# An Acidic Tail and a Greasy Helical Face Against a Lysine-Rich Copper-Domain Surface

The target is a Blue (type 1) copper domain-containing protein from Gammaproteobacteria. Proteins of this family typically carry electrons.

The site poses two chemical problems at once. Much of it is crowded with lysine and arginine, which call for negative charge. Among them lies a smaller patch of aromatic, aliphatic and proline side chains, which calls for a well-fitted nonpolar surface. A binder has to serve both without putting its charges in the wrong places.

The binder is a 92-residue minibinder made of helices behind a strongly acidic N-terminal tail. Each variant was built on the incumbent, the best design at that point. Every structure described here is a model, and every outcome is a predicted change in binding, not one observed in an experiment.

Target sequence: MLVPRWFVLAIMSISSVYSNADTVKGEIIFDKKASFSGVVYMTGKETKTSPSPSNQSFVDQKDKRFTKKMVVTHTGSTIMFKNSDAIDHNIFANDPGTGIKFDVGLMSPAQEKSITFDWEENSLVRFGCKIHPKMKSYIFASPTEYFQVLEFEKKVKTYPFVLENVPANLLSLSLKIPKYEEFMIDLKNGESKQVDVMRKGKKKATMNVSRSD

Starting binder sequence: EDEDEDDDEDFSAQYIRDLLQDLVDAVAGASSPEARREALKMLRLFPRDILQDPELRAIFRRVKRGASSSANGRRFFRRVRRAVRRLLRQDQ

Computed backbone of the complex, before any changes:
């Protein structure tokens, strides 16, 4: 097959565009007790990820707890629920603030049930068990593929994070912690920023973040 | 910084009352015999779990005490008790 000279130059131009995307890394440092869960994610560009055929959004129930403190999904995707306990459970959500509401009914041991998440991107909703009120977790519908879930524990104050392969044109970064004030910042390659993480007007944590090749 | 009550908002008396109301409403509004049986089973299991946890038990007693101060609240808890008792008879 003959490769014309202009095609070789186009390949080299494409190779320049194929430079590695950015790495966004940092940490969240709580002043006192850490919260329950959160997510660091890129936003500011509408990106819809195709639903996972393998049900990668998956949550189990064991020892009267959800196996994840937060599950990430995308609008239109499926979330699978499993019951690995020897007791009955239930999974429901009812959030007046977002209008998100669902109930899968009773889940006997070994049952699997699912929902399709048909609500807007950037939605965050608590879900629980109607039988076991202390069971809780969260669903976040990420606007992008670039996110990291953080599962907090009250005794641990520092939580590192790394988002890899972030496209250079995707500038906005946000952090959602349930019940905390939301914020969004822009972060270009080579920048570092420090953000006060607030709840009800009070600083609860600091986020340090930097962006590099 | 002295906001320790923030950790307990998830298990408030209002949350427990809302769960109970949802379970009662699911029984009353069930669209099939199967949906009704499931709702009744969850309603029966709910008090068992709450009464075994001291924190939840204290919250439940506050909800029950507040409801007992009104006719609507007293009627609500009578309906819950009847539904649980009916399930227990069916299990025997």
């Amino acid at each position: 097959m003959l490769v014309p000279r202009w095609f070789v130059l186009a390949i080299m131009s494409i190779s320049s565009v194929y430079s590695n995307a950015d790495t966004v890394k940092g940490e969240i440092i709580f002043d006192k007790k850490a919260s329950f869960s959160g997510v660091v994610y890129m936003t500011g560009k509408e990106t819809k990820t195709s639903p996972s055929p393998s049900n990668q959004s998956f949550v189990d129930q064991k020892d009267k707890r959800f196996t994840k403190k937060m599950v990430v999904t995308h609008t239109g995707s499926t979330i699978m629920f499993k019951n690995s306990d020897a007791i009955d459970h239930n999974i429901f959500a009812n959030d007046p603030g977002t209008g998100i509401k669902f109930d899968v009914g009773l889940m006997s041991p070994a049952q699997e049930k699912s929902i399709t998440f048909d609500w807007e991107e950037n939605s965050l909703v608590r879900f629980g068990c109607k039988i076991h009120p202390k069971m809780k977790s969260y669903i976040f519908a990420s606007p992008t593929e670039y996110f990291q879930v953080l599962e907090f524990e009250k005794k641990v104050k520092t939580y590192p994070f790394v988002l890899e392969n972030v496209p250079a044109n995707l500038l906005s970064l946000s952090l959602k912690i349930p019940k905390y004030e939301e914020f969004m910042i822009d972060l270009k390659n080579g920048e570092s920023k420090q953000v006060d993480v607030m709840r009800k007007g009070k600083k609860k944590a600091t986020m340090n973040v930097s962006r590099s090749d | 910084e002295d906001e320790d009550e923030d950790d307990d908002e998830d298990f408030s008396a209002q949350y427990i009352r809302d769960l109970l109301q949802d379970l009662v409403d699911a029984v009353a509004g069930a669209s099939s015999p199967e949906a009704r049986r499931e709702a009744l089973k969850m309603l029966r299991l709910f008090p068992r779990d709450i009464l075994q946890d001291p924190e939840l038990r204290a919250i439940f007693r506050r909800v029950k005490r507040g409801a007992s101060s009104s006719a609507n609240g007293r009627r609500f808890f009578r309906r819950v008790r009847r539904a649980v008792r009916r399930l227990l008879r069916q299990d025997q």

In the starting model, binder residues Asp2 to Asp10 formed salt bridges with target lysines and arginines. Binder Tyr15, Ile16, Leu19 and Leu23 on helix 1, with Met42, Leu45 and Phe46 on helix 2, covered target Phe92, Leu106, Lys130, Ile131 and Pro133. Binder Lys41 paired with target Asp88, an acid in a largely basic site.

## Asp10Glu/Lys41Glu/Met42Gly

This variant changed one tail residue and two neighbours on helix 2, and its predicted affinity fell sharply. The incumbent stayed. Asp10 had paired with target Arg126, Lys136 and Lys179, Lys41 with target Asp88, and Met42 had covered target Asn90, Leu106 and Ile131. The model gave no reliable placement for the new side chains. One likely problem is that Glu41 would set a negative charge near Asp88, but the three changes were not separated here.

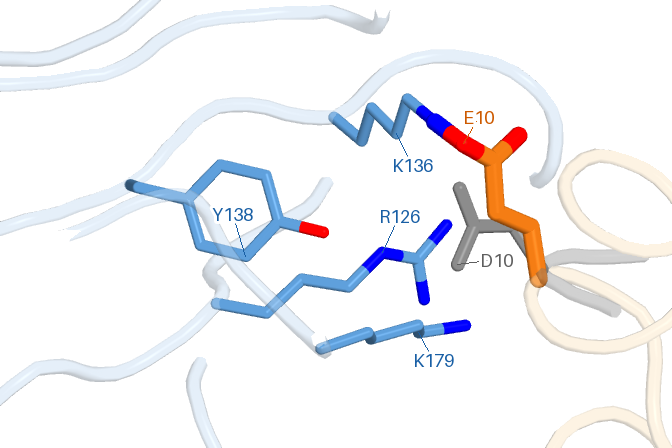
Asp10Glu in close-up, with the old side chain gray, the new one orange and target residues Arg126, Lys136, Tyr138 and Lys179 blue. In every panel, a dashed line is a polar contact in that particular model; the text goes by what most predictions agree on, which may be fewer bonds.

## Glu1Asp

At the tip of the tail, this change was predicted to be harmless, leaving binding essentially as it was, and the incumbent was kept. Glu1 had only grazed target Lys32, and Asp1 made no lasting contact. Both side chains are acidic and neither was firmly engaged, which probably accounts for the flat result.

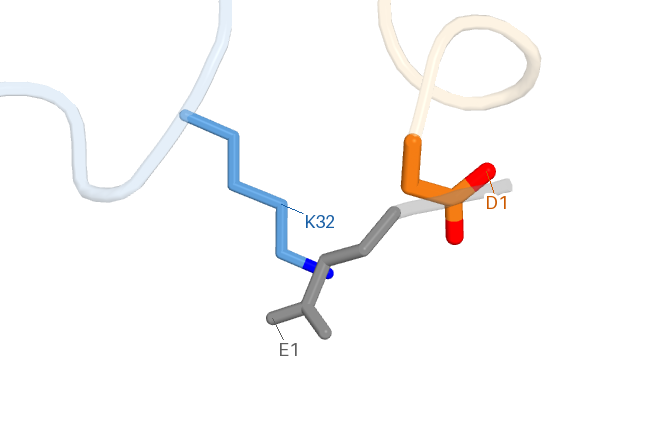
Glu1Asp in close-up near target Lys32, with the old binder laid onto the new pose.

## Asp10Glu

Made alone, this change left predicted binding about the same, so the incumbent did not move. Glu10 kept the salt bridge with target Lys179 but lost those with Arg126 and Lys136, while binder Glu1 gained one with target Lys202. Exchanging one acid for another may matter little where so many basic partners are within reach. The result also suggests that Asp10Glu by itself was not what sank the earlier triple variant.

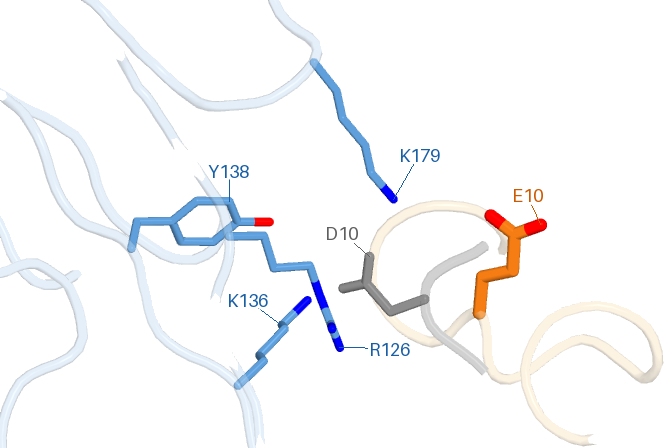
Asp10Glu as a single change in close-up, with target residues Arg126, Lys136, Tyr138 and Lys179.

## Phe46Pro

Predicted binding was greatly reduced by this single change on helix 2, and the incumbent stood. Phe46 had lain against target Ile131 and Pro133, and the model could not place Pro46 with any confidence. Proline removes the aromatic ring and also tends to disrupt a helix, so either effect, or both, may be to blame.

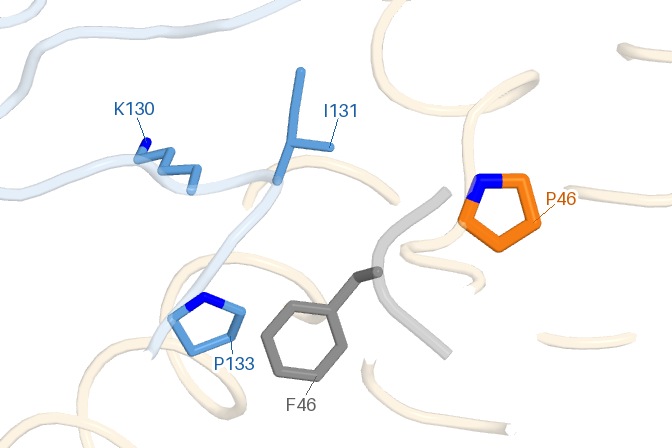
Phe46Pro in close-up, with target residues Lys130, Ile131 and Pro133.

## Glu9Gln/Leu23Glu/Leu45His

This variant, with one change in the tail and one on each of the first two helices, was predicted to be harmful, though not drastically so. The incumbent was retained. Gln9 kept only a faint touch on target Lys179, where Glu9 had bridged Lys179, Arg199 and Lys200. Glu23 gained a salt bridge with target Lys130 but sat near the like charge of target Asp103. His45 still covered target Asp88 and Ile131 and added a hydrogen bond to Asp88, yet binder Lys41 lost its own salt bridge there. The loss of charge pairing is a plausible cause, but it cannot be pinned on one change.

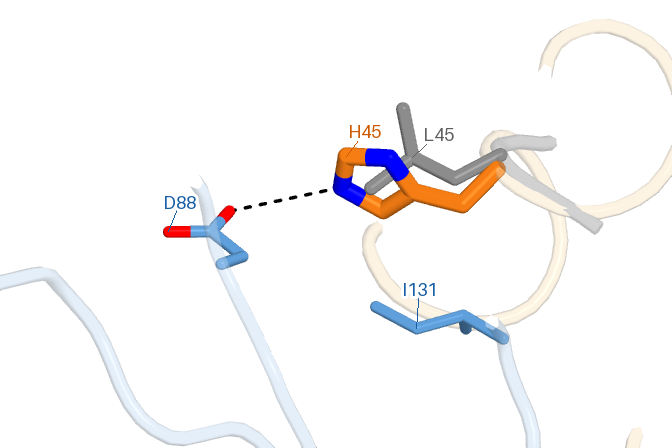
Leu45His in close-up, with target residues Asp88 and Ile131.

## Phe11Leu

With this single change, just before helix 1, predicted affinity rose, and the variant became the incumbent. Leu11 covered the same target residues as Phe11 had, Pro133 and Lys134. Nearby, binder Tyr15 gained contact with target Phe92. The smaller side chain may have let its surroundings settle better, though the contacts only hint at this.

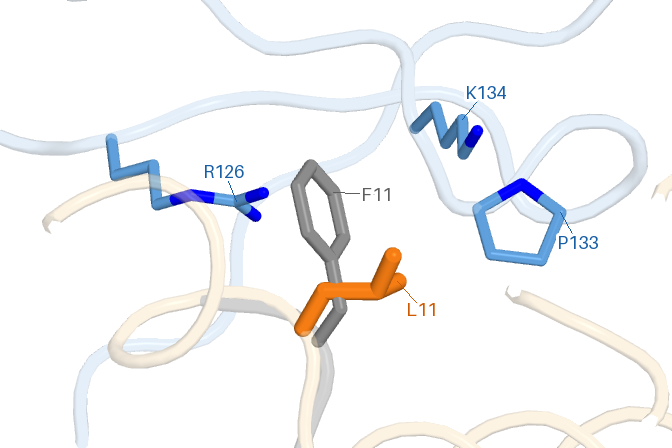
Phe11Leu in close-up, with target residues Arg126, Pro133 and Lys134.

## Asp7Glu/Glu9Gly/Glu55Gln

Two tail changes and one on helix 3 left predicted binding unchanged overall, and the incumbent carried on. Asp7 had bridged target Lys154, whereas Glu7 turned to target Ser35, with a hydrogen bond and close contact. Gly9 lost the salt bridges of Glu9 with Lys179, Arg199 and Lys200. Gln55 replaced a salt bridge to target Lys134 with a hydrogen bond. The remaining tail acids may have compensated, but opposing effects within the group could also have cancelled out.

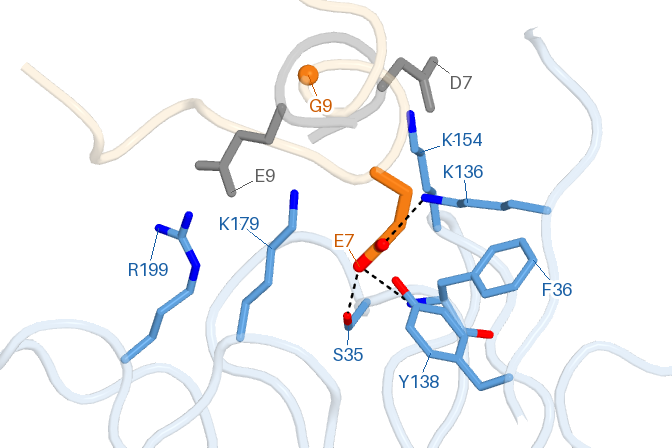
Asp7Glu and Glu9Gly in close-up, with target residues Ser35, Phe36, Lys136, Tyr138, Lys154, Lys179 and Arg199.

## Glu9Gln/Leu19Ala/Leu23Met/Leu45Pro

Predicted affinity dropped heavily for this variant, which changed one tail acid and three leucines on the helices. The incumbent was unchanged. Leu19 had covered target Phe92, Lys130 and Pro133, Leu23 had covered Lys130, and Leu45 had covered Asp88 and Ile131. None of the replacements was placed reliably. The smaller Ala19 and the helix-disrupting tendency of Pro45 are both reasonable suspects, and the group does not tell them apart.

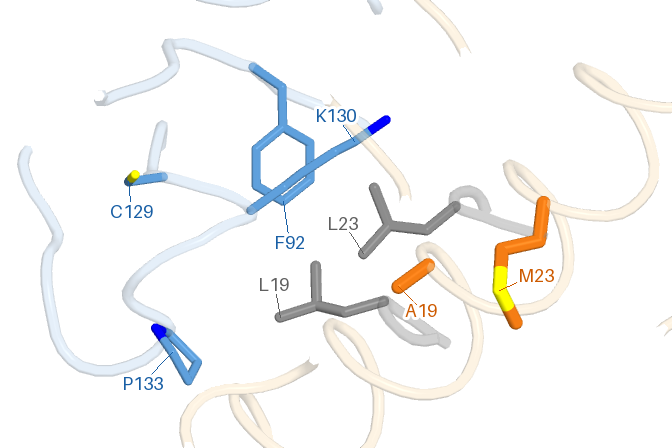
Leu19Ala and Leu23Met in close-up, with target residues Phe92, Cys129, Lys130 and Pro133.

## Glu1Asp/Leu19Ile/Glu55Gln

Predicted binding was improved by this combination, which became the incumbent. Asp1 now formed a salt bridge with target Lys32. Ile19 stayed against target Phe92 and Lys130 but gave up Pro133, and Gln55 held Lys134 by a hydrogen bond instead of a salt bridge. Binder Asp22 also came to rest against Lys130. Ile19 keeps the nonpolar character of leucine, which fits this patch, but the gain belongs to the group. Glu1Asp alone had made no difference in the starting design.

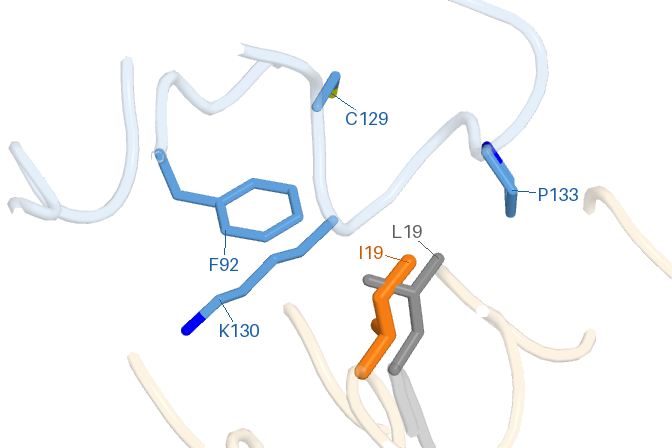
Leu19Ile in close-up, with target residues Phe92, Cys129, Lys130 and Pro133.

## Tyr15Asn

This single change on helix 1 was predicted to be severely harmful, and the incumbent remained. Tyr15 had lain against target Phe92 and hydrogen-bonded to target Arg126. Asn15 kept no lasting contact with the target. Asparagine is polar but smaller and has no aromatic ring, which probably explains the loss.

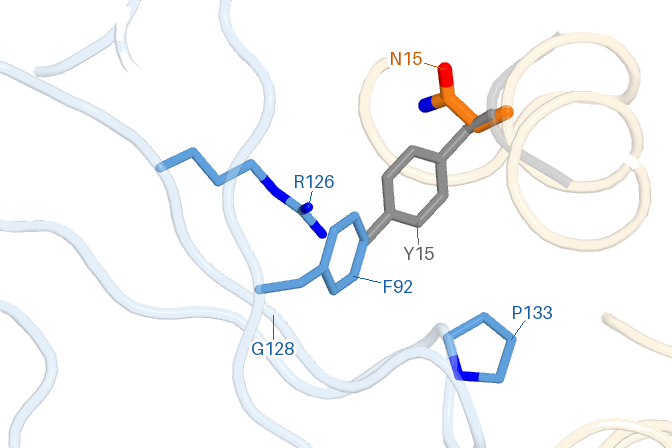
Tyr15Asn in close-up, with target residues Phe92, Arg126, Gly128 and Pro133.

## Lys64Arg/Asn72Glu/Leu88Ile

These three binder positions, on helices 3 and 4, could be changed together with no real shift in predicted binding, so the incumbent stayed. None of them touched the target before or after. That distance is the likely reason, even though Asn72Glu altered the charge.

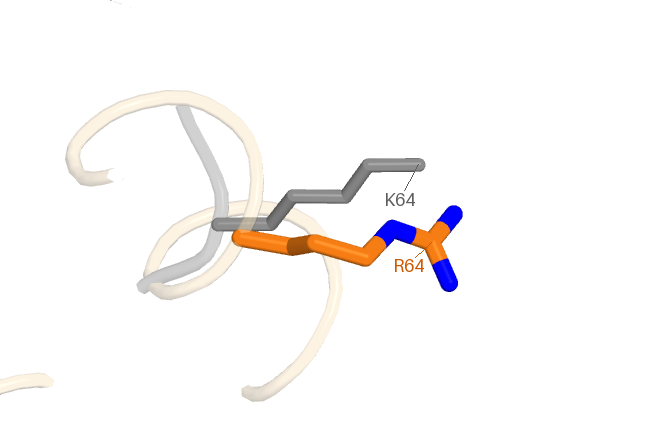
Lys64Arg in close-up, with no target residue near enough to be drawn.

## Asp4Asn/Glu38Gln/Met42Gln/Asp53Pro

Predicted binding was reduced, plainly but not severely, by this mix of a tail change, two on helix 2 and one in the loop after it. The incumbent was kept. Gln38 made only slight contact with target Leu106, and Gln42 lost Asn90 while keeping Leu106 and Ile131. Pro53 lost the salt bridge to target Lys134, and binder Asp49 lost its own to target Lys64. Other contacts were gained, including a salt bridge from binder Glu9 to target Lys179. Lost negative charge may have outweighed these gains, but the changes were not tested apart.

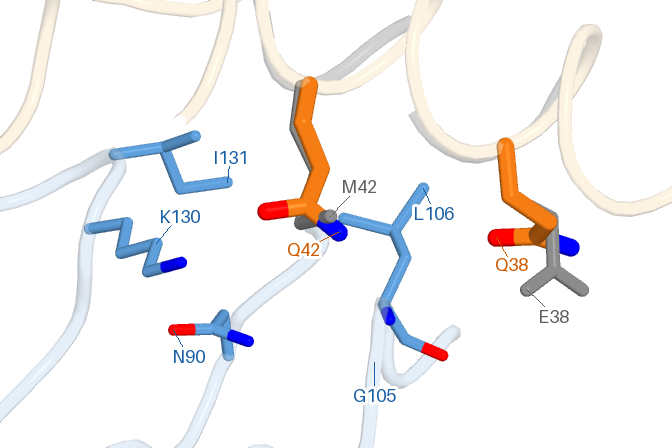
Met42Gln and Glu38Gln in close-up, with target residues Asn90, Gly105, Leu106, Lys130 and Ile131.

## Asp10Gly/Lys41Arg/Leu51Ala/Ile59Leu

Predicted affinity rose again with this set, and it became the incumbent. Gly10 gave up salt bridges with target Arg126 and Lys179, so the gain came despite that loss. Arg41 kept the salt bridge with target Asp88 and added contact with target Leu106, which may have helped because arginine is positive like lysine but larger. Binder positions 51 and 59 did not touch the target, and their share is unknown.

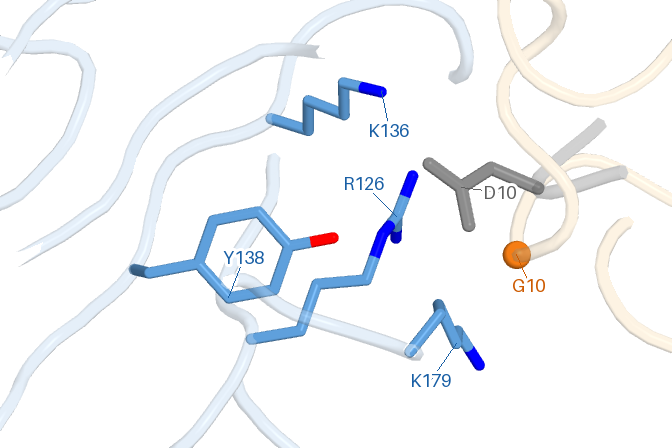
Asp10Gly in close-up, with target residues Arg126, Lys136, Tyr138 and Lys179.

## Pro33Ala/Glu38Arg/Ala58Gly

This variant was predicted to be neutral, and the incumbent held its place. Only position 38, on helix 2, met the target. Arg38 covered Leu106 as Glu38 had, despite the reversed charge. Contact with a nonpolar residue may depend little on charge, which would fit the flat result.

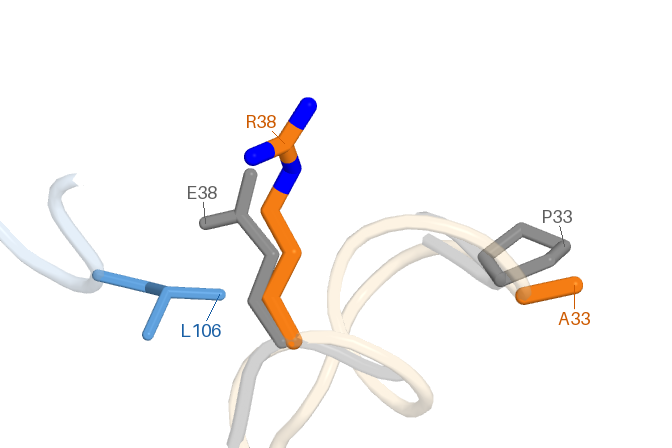
Glu38Arg and Pro33Ala in close-up, with target residue Leu106.

## Glu9Gly/Leu11Val/Asp18Gly/Leu45Arg

Predicted binding fell a long way with these four changes across the tail and first two helices, and the incumbent survived. Gly9 lost the salt bridges to target Arg199 and Lys200, leaving a hydrogen bond from its backbone to Arg126. Val11 still covered Pro133 and Lys134, and Arg45 even gained a salt bridge with Asp88. Binder Asp8, however, lost its salt bridges to Arg126 and Lys136. Weaker charge pairing in the tail is a fair inference, but no single change can be blamed.

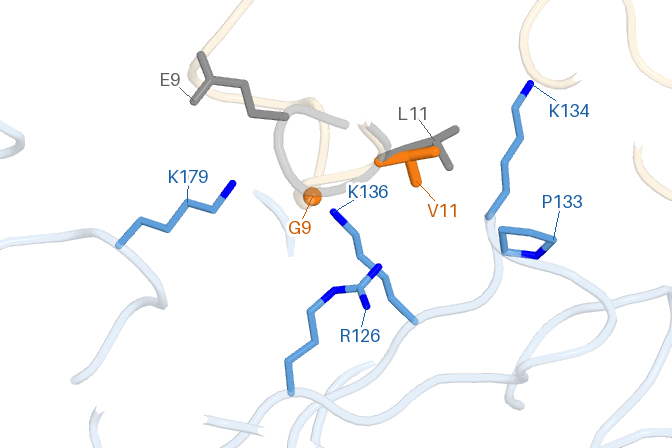
Glu9Gly and Leu11Val in close-up, with target residues Arg126, Pro133, Lys134, Lys136 and Lys179, and the old binder laid onto the new pose.

## Tyr15Trp/Glu38Tyr/Leu45Val/Leu56Arg

Here too the predicted loss was large, and the incumbent was not replaced. Tyr15 had covered target Phe92 and Pro133 and hydrogen-bonded to Arg126, while Leu56 had covered Pro133 and Lys134. The model placed none of the four new side chains reliably. Arg56 would bring positive charge towards Lys134, one possible source of trouble among several.

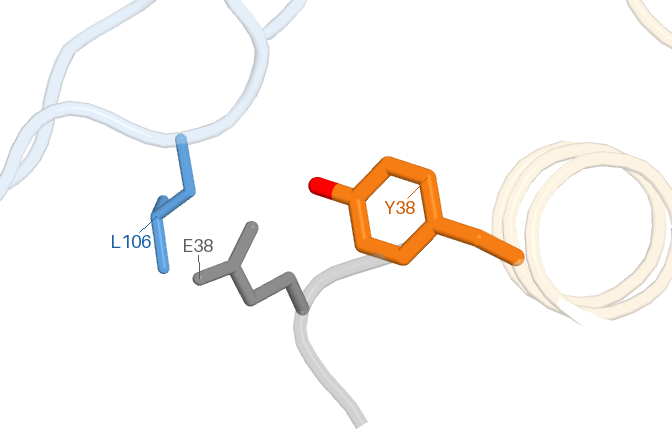
Glu38Tyr in close-up with target residue Leu106, the variant laid onto the earlier design's pose.

## Glu5Met/Asp6Glu/Glu9Phe/Leu23Val

Three tail changes and one on helix 1 were together predicted to be strongly harmful, so the incumbent stayed. Phe9 lay against target Lys136, and its backbone hydrogen-bonded to Arg126, but the salt bridges of Glu9 to Arg199 and Lys200 were gone. Glu6 lost the bridge Asp6 had made to Lys33, and binder Asp8 lost those to Arg126 and Lys136. Val23 had only slight contact with Lys130. A few new contacts, including a hydrogen bond from the Glu38 side chain to the backbone of Leu106, did not make up for this. The loss of so many charge pairs is the likeliest reason.

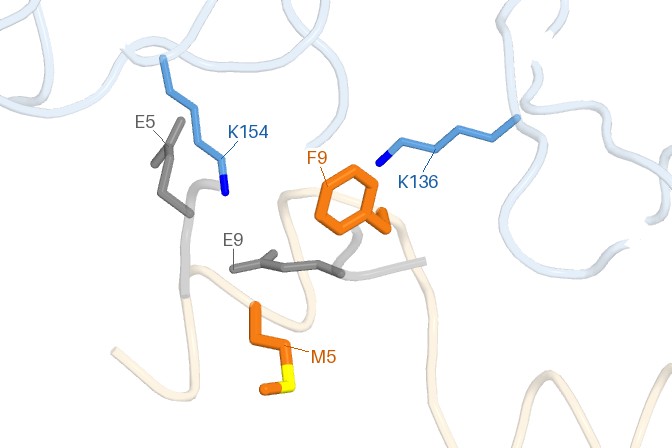
Glu9Phe and Glu5Met in close-up, with target residues Lys136 and Lys154, and the old binder laid onto the new pose.

## The best design

The last incumbent was the best design overall, with predicted binding far better than the start. It carried Glu1Asp, Asp10Gly, Phe11Leu, Leu19Ile, Lys41Arg, Leu51Ala, Glu55Gln and Ile59Leu.

Final binder sequence: DDEDEDDDEGLSAQYIRDILQDLVDAVAGASSPEARREALRMLRLFPRDIAQDPQLRALFRRVKRGASSSANGRRFFRRVRRAVRRLLRQDQ

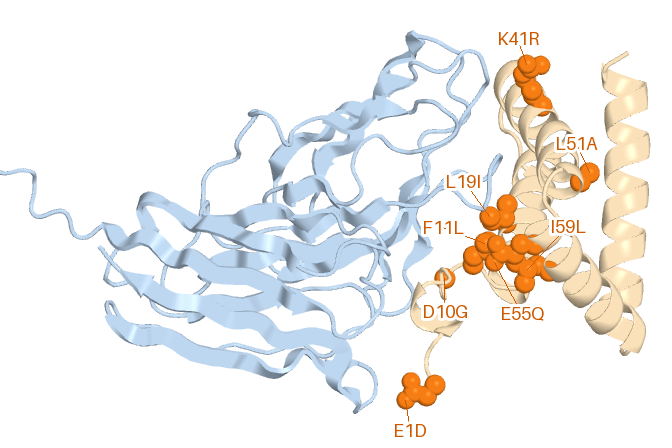
The whole final complex, with the target pale blue, the binder pale orange and the side chains that differ from the start as orange spheres.

## What this target wants from a binder

The predictions favor an acidic tail facing the target's lysines and arginines. In the final model, binder Asp6, Asp8 and Glu9 carry most of that pairing. Not every acid is essential: position 10 tolerated Glu alone, and Gly within an improved group. Position 9 is less settled, since Gly was neutral in one group and part of a large loss in another.

On helix 1, the predictions favor Tyr at position 15, where Asn alone was very costly. Position 11 did better with Leu than with Phe, and position 19 accepted Ile. Leu23 is best left in place, since Glu, Met and Val there all appeared in losing groups, though none was tested alone.

On helix 2, Phe46 should stay, and position 41 should stay positive to face target Asp88. Met42 and Leu45 look worth keeping as nonpolar side chains, but that evidence comes only from groups. Position 38 appears more forgiving, as Arg there was neutral within its group. Near target Lys134, Asp53 and Leu56 are sensible to retain, and Gln55 was tolerated.

What to avoid, on these predictions, is proline within the contacting helices, a small polar residue at position 15, and removing several tail acids at once. Positions away from the target are safer places for changes made for other reasons.